Mutations in a minibinder against an archaeal HTH hxlR-type protein

The target was an HTH hxlR-type domain-containing protein from Archaea.

Target sequence: MVPHSHGNGVCNCPIETSMVHIGRKWSINILRDLFSGRKRFKDFLDANPKLSTKMLSARLKELERDRFIEKKVVSTTPLIAEYGLTQKGRALDRILYELSVFSINHCCDEVGRLTPAQKEKALSEVREMLGL

Starting binder sequence: SSEEKEELLRLVRENLRRLREAAKNYPADSPAGKGLRMLAGVLELIILEAEEGREFPIDVFADYIEKAIEALEEHAGDDENVRRAVAFVKRLMQ

Folding the sequences together gives this model.
Amino acid sequence: MVPHSHGNGVCNCPIETSMVHIGRKWSINILRDLFSGRKRFKDFLDANPKLSTKMLSARLKELERDRFIEKKVVSTTPLIAEYGLTQKGRALDRILYELSVFSINHCCDEVGRLTPAQKEKALSEVREMLGL
Amino acid sequence: SSEEKEELLRLVRENLRRLREAAKNYPADSPAGKGLRMLAGVLELIILEAEEGREFPIDVFADYIEKAIEALEEHAGDDENVRRAVAFVKRLMQ
């Protein structure tokens, strides 16, 4: 297979490559929840009422396979597994922030009409969740 | 269906009993003892999630289960309760 990026050795479009990992339905929601401190399977279901157990399992498996998250058994009686962001997964913090910037500034029909002060408060809360 | 879910839970409880009975025959820190505890924990979690009205996606623990099954087949493969419980768990994985 010949790389399609001429001159710099990249095999695929960098934006498209990123979207393979974060562009699937629910993937970004799960990553957001991990940044906010959720870490158990039921926590993700509780935070996302329309997310099915089957879909959540598939997304967690994909994110783990691609090394964005890791799973650790933290108790065996009762059996408890917890998910956490890897260093690679934590690198998504600024992407999540910029998605928030875009929607707060440009998607007012969907996120609500906000004053400049309200926008800054909302973004400050996002930075806090992300550890920025 | 509701009847299929109730039959599944009956089988889960039956095989949990088999694992607990088998565990009496192996030291807890042996490979077989550890494997039995691991599978019992999975079945216990299925029951707990069902009590909350949720279906548990057993494949979340696929690697954990495979490790337990390997230990049990190597160190307790002739135990009838182990053999039956392992077969049941393998069917759940399909």

All structures and binding outcomes described here were predicted by computation, and none was measured.

Design 1. Mutating arginine 54 to leucine, in a binder loop, was predicted to be deleterious. The arginine had only grazed target Lys42, yet with leucine the complex could not be modelled reliably. So faint a contact did not explain the loss, and the starting design remained the running best.

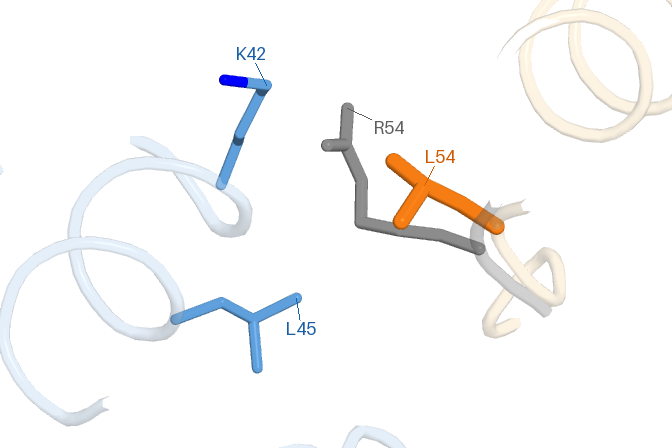
Arginine 54 to leucine, with the old side chain in gray, the new one in orange, and target Lys42 and Leu45 in blue. Throughout, dashed lines are the polar contacts of just the one model drawn; some don't hold up in repeat predictions, and the text doesn't count them.

Design 2. Phenylalanine 61 to isoleucine, in binder helix 3, reduced predicted binding. The ring had rested against target Leu79 and Ala81, and no dependable binding arrangement emerged without it. A shorter, branched side chain probably could not fill the same hydrophobic space.

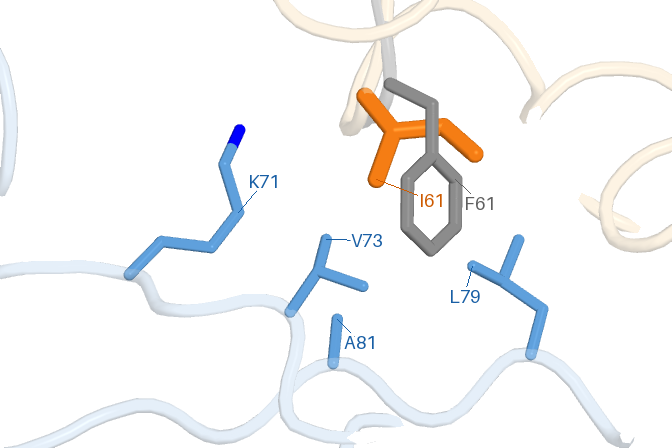
Phenylalanine 61 to isoleucine, with target Lys71, Val73, Leu79 and Ala81.

Design 3. Arginine 37 to glutamine, in binder helix 2, was predicted to be neutral and was not kept. Both side chains brushed target Thr76 and Thr77, suggesting that a positive charge mattered little beside this loop.

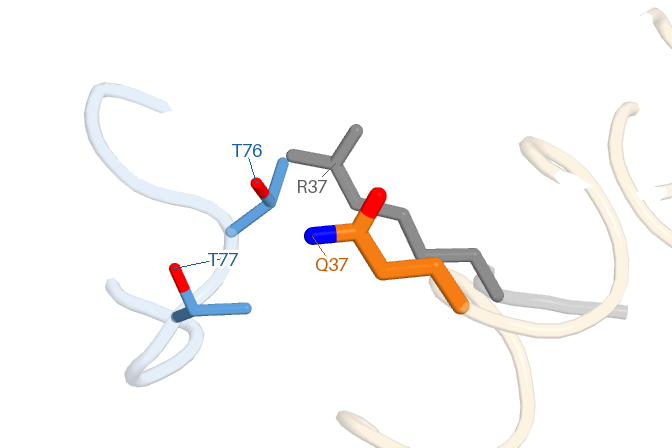
Arginine 37 to glutamine, beside target Thr76 and Thr77.

Design 4. With aspartate 59 changed to asparagine in binder helix 3, predicted binding was unchanged. A hydrogen bond to target Ser57 faded to a slight touch. Elsewhere, binder Met38 gained contact with target Leu79, while binder Tyr64 left that residue and hydrogen-bonded to the backbone of target Val73. These shifts may have cancelled out, and Asp59 was retained.

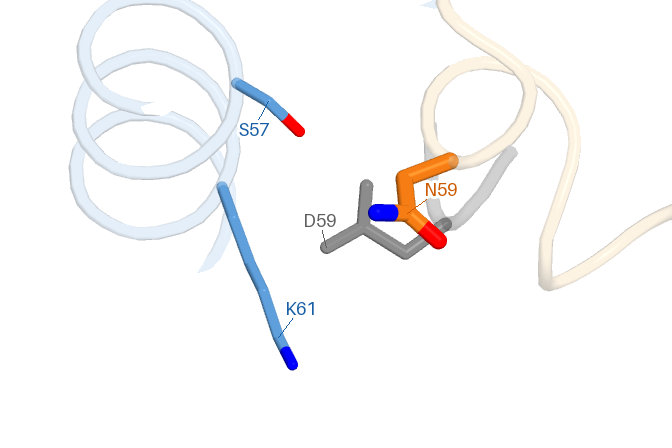
Aspartate 59 to asparagine, with target Ser57 and Lys61.

Design 5. Arginine 37 to methionine left predicted binding unchanged. Methionine lay more closely against target Thr76 than arginine had, but the added packing apparently counted for little, and the running best stood.

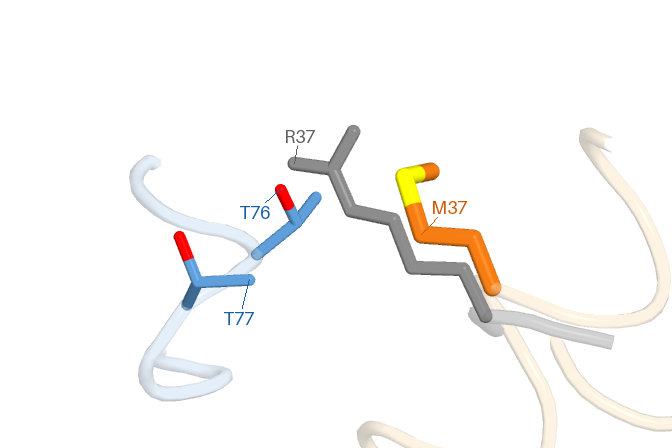
Arginine 37 to methionine, near target Thr76 and Thr77.

Design 6. Glycine 41 to methionine in binder helix 2, together with glutamate 55 to leucine in the following loop, gave a predicted loss. Gly41 had lightly touched target Thr76 and Leu79, and Glu55 had skimmed target Thr53. The double mutant could not be placed confidently on the target, and this design alone could not apportion the effect.

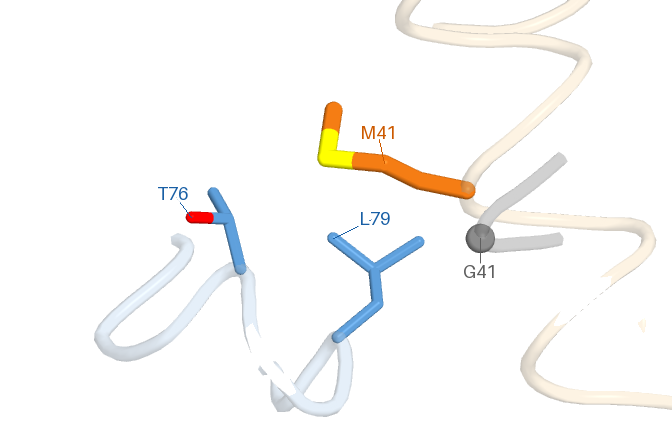
Glycine 41 to methionine, one of the paired mutations, with target Thr76 and Leu79.

Design 7. Predicted affinity was lower after mutation of valine 42 to aspartate in binder helix 2. Valine had packed against target Leu79, whereas aspartate yielded no reliable complex. The likely cost was removing water from a charged group in nonpolar surroundings.

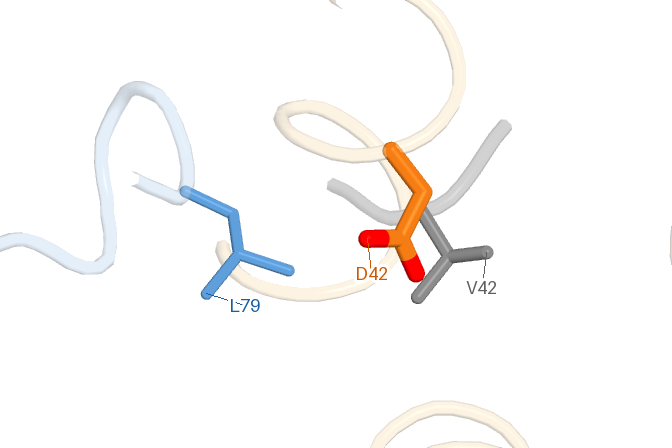
Valine 42 to aspartate, beside target Leu79.

Design 8. Glycine 41 to methionine, made alone, was predicted to be deleterious. The binder's placement again became uncertain, so this mutation could account for the loss in design 6, although the effect of Leu55 remained unknown. Having no side chain, glycine may have let helix 2 approach target Thr76 and Leu79.

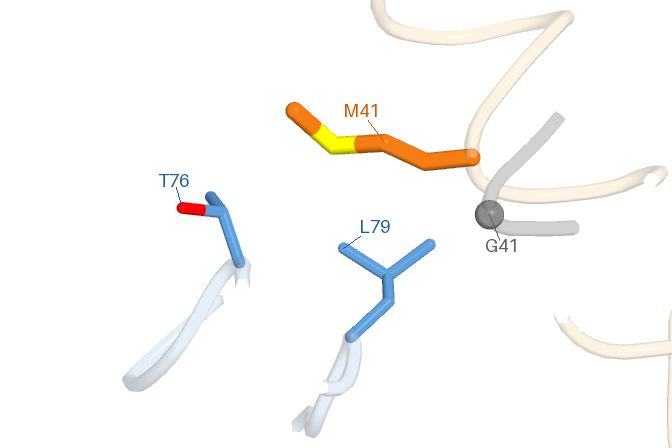
Glycine 41 to methionine alone, with target Thr76 and Leu79.

Design 9. Arginine 37 to serine was predicted to be neutral. Serine made no lasting contact with the target, giving up the light touch on Thr76 and Thr77, while binder Pro57 gained packing against target Thr53. As with glutamine and methionine, the position appeared tolerant. The starting design was still the running best.

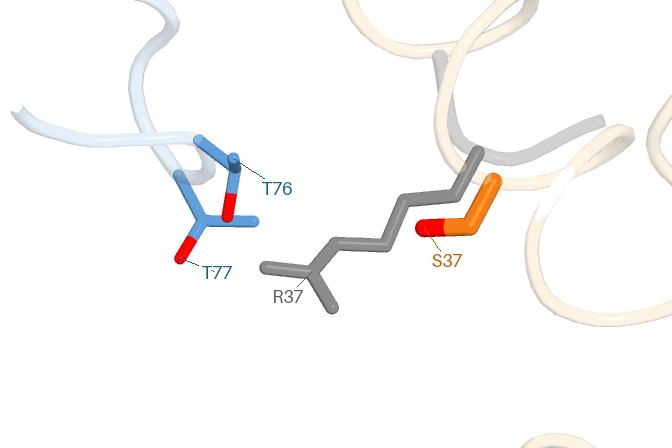
Arginine 37 to serine, with target Thr76 and Thr77.

Design 10. Valine 42 to leucine improved predicted binding, and this design became the running best. Leucine itself touched target Leu79 less than valine had, and binder Tyr64 also lost its packing there. However, binder Arg37 settled against target Thr76 and Thr77, and binder Met38 against target Val73. The larger side chain may have adjusted how helix 2 sat while preserving the nonpolar character that aspartate lacked.

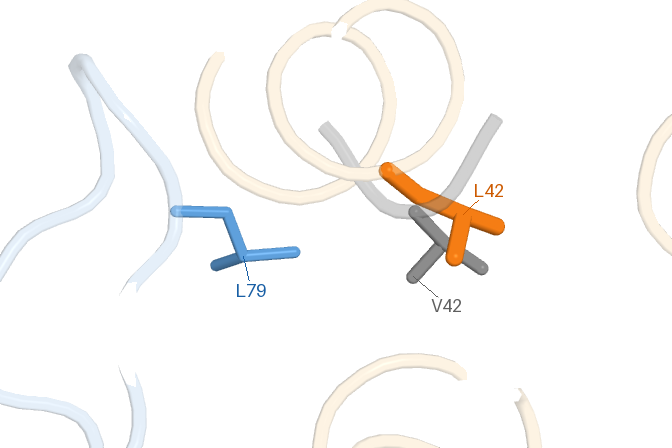
Valine 42 to leucine, beside target Leu79.

Design 11. Leucine 48 to glutamate in binder helix 2 and valine 60 to isoleucine in helix 3 together produced a predicted gain, and both were carried forward. Neither residue at position 48 engaged the target steadily. Ile60, like valine, lay against target Phe41 and hydrogen-bonded through its backbone to target Lys71. Isoleucine may have fitted more snugly, or glutamate may have suited an exposed site, but the contacts did not show which mattered.

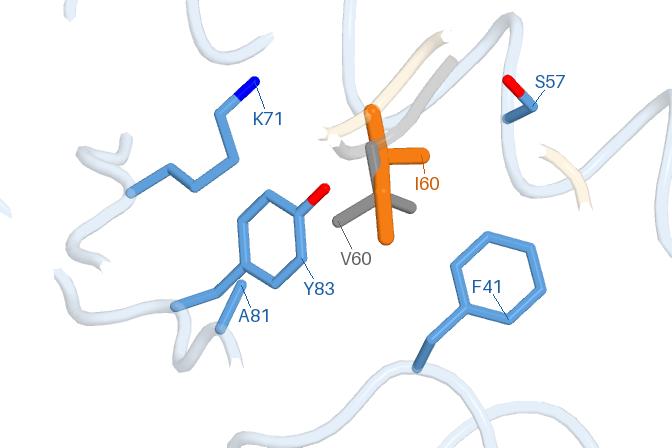
Valine 60 to isoleucine, with target Phe41, Ser57, Lys71, Ala81 and Tyr83.

Design 12. Glycine 41 to valine brought a large predicted loss. Glycine had sat just within reach of target Thr76 and Leu79, and with valine no trustworthy complex was obtained. Taken with the methionine result, this suggested too little room for a bulky side chain, even a hydrophobic one.

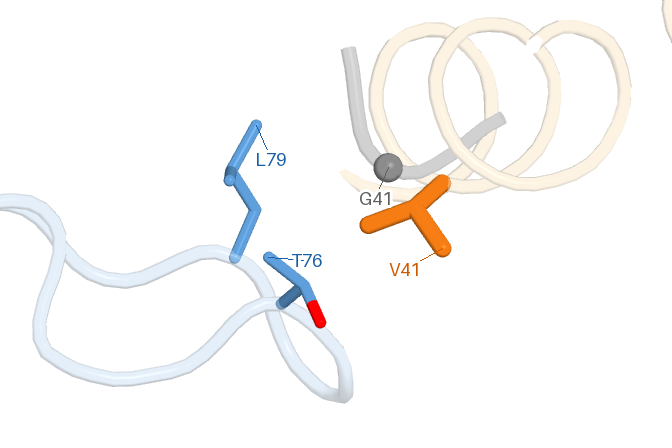
Glycine 41 to valine, with target Thr76 and Leu79.

Design 13. Predicted binding was unchanged by glutamate 49 to phenylalanine in binder helix 2, so design 11 remained the running best. Glutamate had made no persistent contact, whereas the ring met target Phe41, Lys42 and Thr53. Binder Glu48 and Glu52 formed salt bridges with target Lys42, and binder Met38 reached target Leu79. Meanwhile, binder Asp59 lost its packing against target Lys61, and binder Tyr64 its hydrogen bond to the backbone of target Lys71. These losses may have offset the gains, even though binder Asp63 no longer lay near the like-charged target Glu64.

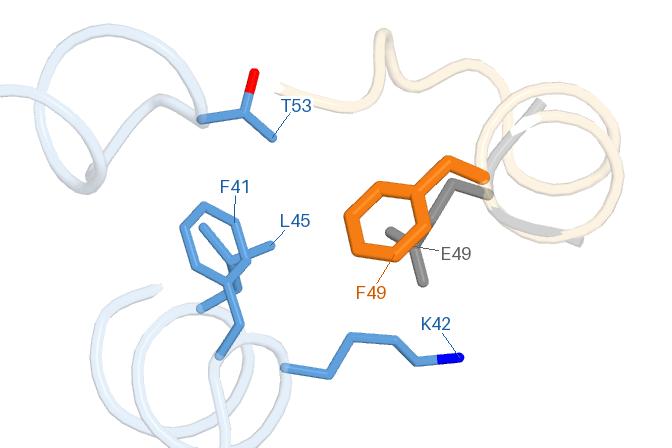
Glutamate 49 to phenylalanine, with the old binder superimposed on the new pose and target Phe41, Lys42, Leu45 and Thr53 shown.

Design 14. Methionine 38 to isoleucine, in binder helix 2, lowered predicted affinity. Methionine had spanned target Val73 and Thr76, but isoleucine reached only Thr76. The hydrogen bond from binder Tyr64 to the backbone of target Lys71 also disappeared, as did the close approach of binder Asp63 to target Glu64. Methionine's length and flexibility seemed to suit this gap.

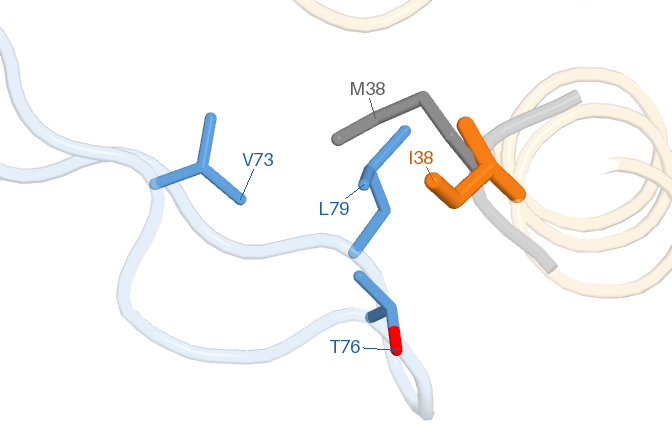
Methionine 38 to isoleucine, with target Val73, Thr76 and Leu79.

Design 15. Proline 57 to glutamine, in the binder loop before helix 3, was predicted to be deleterious. Glutamine kept proline's contacts with target Phe41 and Thr53 and added Ser57, so the contacts did not explain the result. Proline's rigid ring may have held the loop in a shape suited to binding.

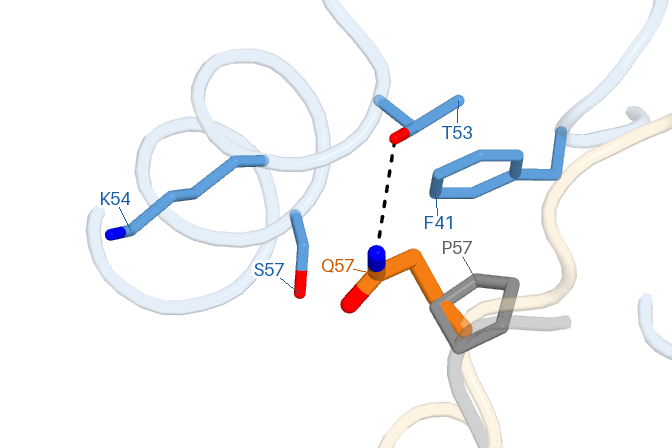
Proline 57 to glutamine, with target Phe41, Thr53, Lys54 and Ser57.

Design 16. Tyrosine 64 to glutamate, in binder helix 3, was predicted to be beneficial and entered the running best. Tyrosine had lain along target Lys71, Lys72 and Val73, hydrogen-bonding to the backbones of Lys71 and Val73. Glutamate kept the Val73 packing and formed a salt bridge with Lys71. Charge pairing on this strand apparently outweighed the ring's broader contact.

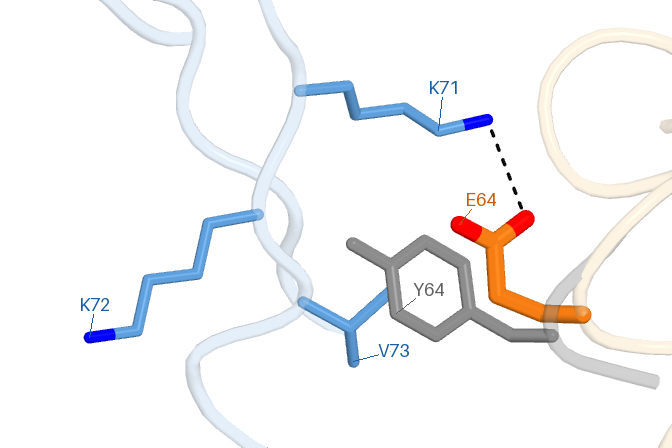
Tyrosine 64 to glutamate, with target Lys71, Lys72 and Val73.

Design 17. Glutamate 49 to phenylalanine, now made in the binder carrying Glu64, gave higher predicted affinity and was kept. The ring again replaced an unengaged glutamate and met target Phe41, Lys42 and Thr53, while binder Glu48 and Glu52 paired with Lys42. Binder Arg54 gained packing against target Thr53, and binder Leu42 lost it against target Leu79. This design differed from design 13 only at position 64, so glutamate there may have accommodated the new ring's fit more readily than tyrosine had.

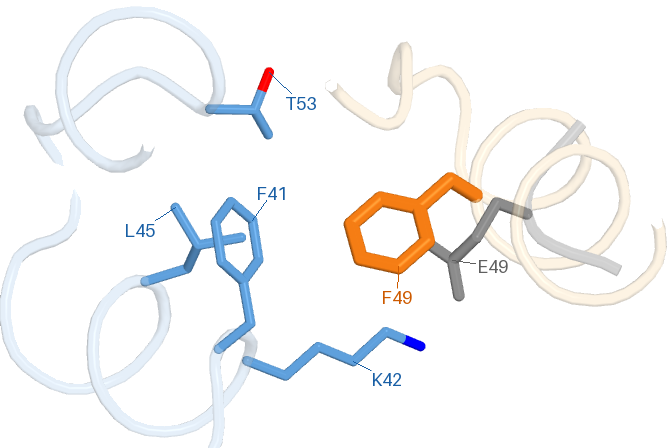
Glutamate 49 to phenylalanine, with target Phe41, Lys42, Leu45 and Thr53.

Design 17 was the best overall, with a confidently modelled interface and predicted binding greatly improved over the start. It carried valine 42 to leucine, leucine 48 to glutamate, glutamate 49 to phenylalanine, valine 60 to isoleucine and tyrosine 64 to glutamate.

Final binder sequence: SSEEKEELLRLVRENLRRLREAAKNYPADSPAGKGLRMLAGLLELIIEFAEEGREFPIDIFADEIEKAIEALEEHAGDDENVRRAVAFVKRLMQ

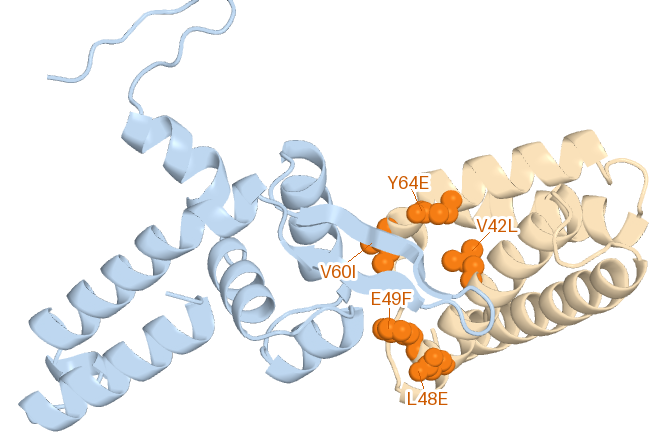
The final complex, with the target in pale blue, the binder in pale orange and the side chains that differ from the start as orange spheres.

Against this target, the predictions favored hydrophobic cover for two patches. Around target Phe41, this came from binder Phe49, Pro57 and Ile60, with the backbone of Ile60 also hydrogen-bonding to target Lys71. Around target Val73, Leu79 and Ala81, it came from the binder's aromatic Phe61, flexible Met38 and Leu45. Nearby in the binder, leucine was preferred at position 42 and glycine at 41, while position 37 accepted varied side chains.

The favored design also set acidic groups against the target's lysines: binder Glu48 and Glu52 against Lys42, Asp59 against Lys61, and Glu64 against Lys71. Of these, Glu64 had the clearest support, and Phe49 gave a predicted gain only in its presence. The predictions argued against bulk at binder position 41, aspartate at 42, isoleucine at 38 or 61, leucine at 54 and glutamine in place of Pro57.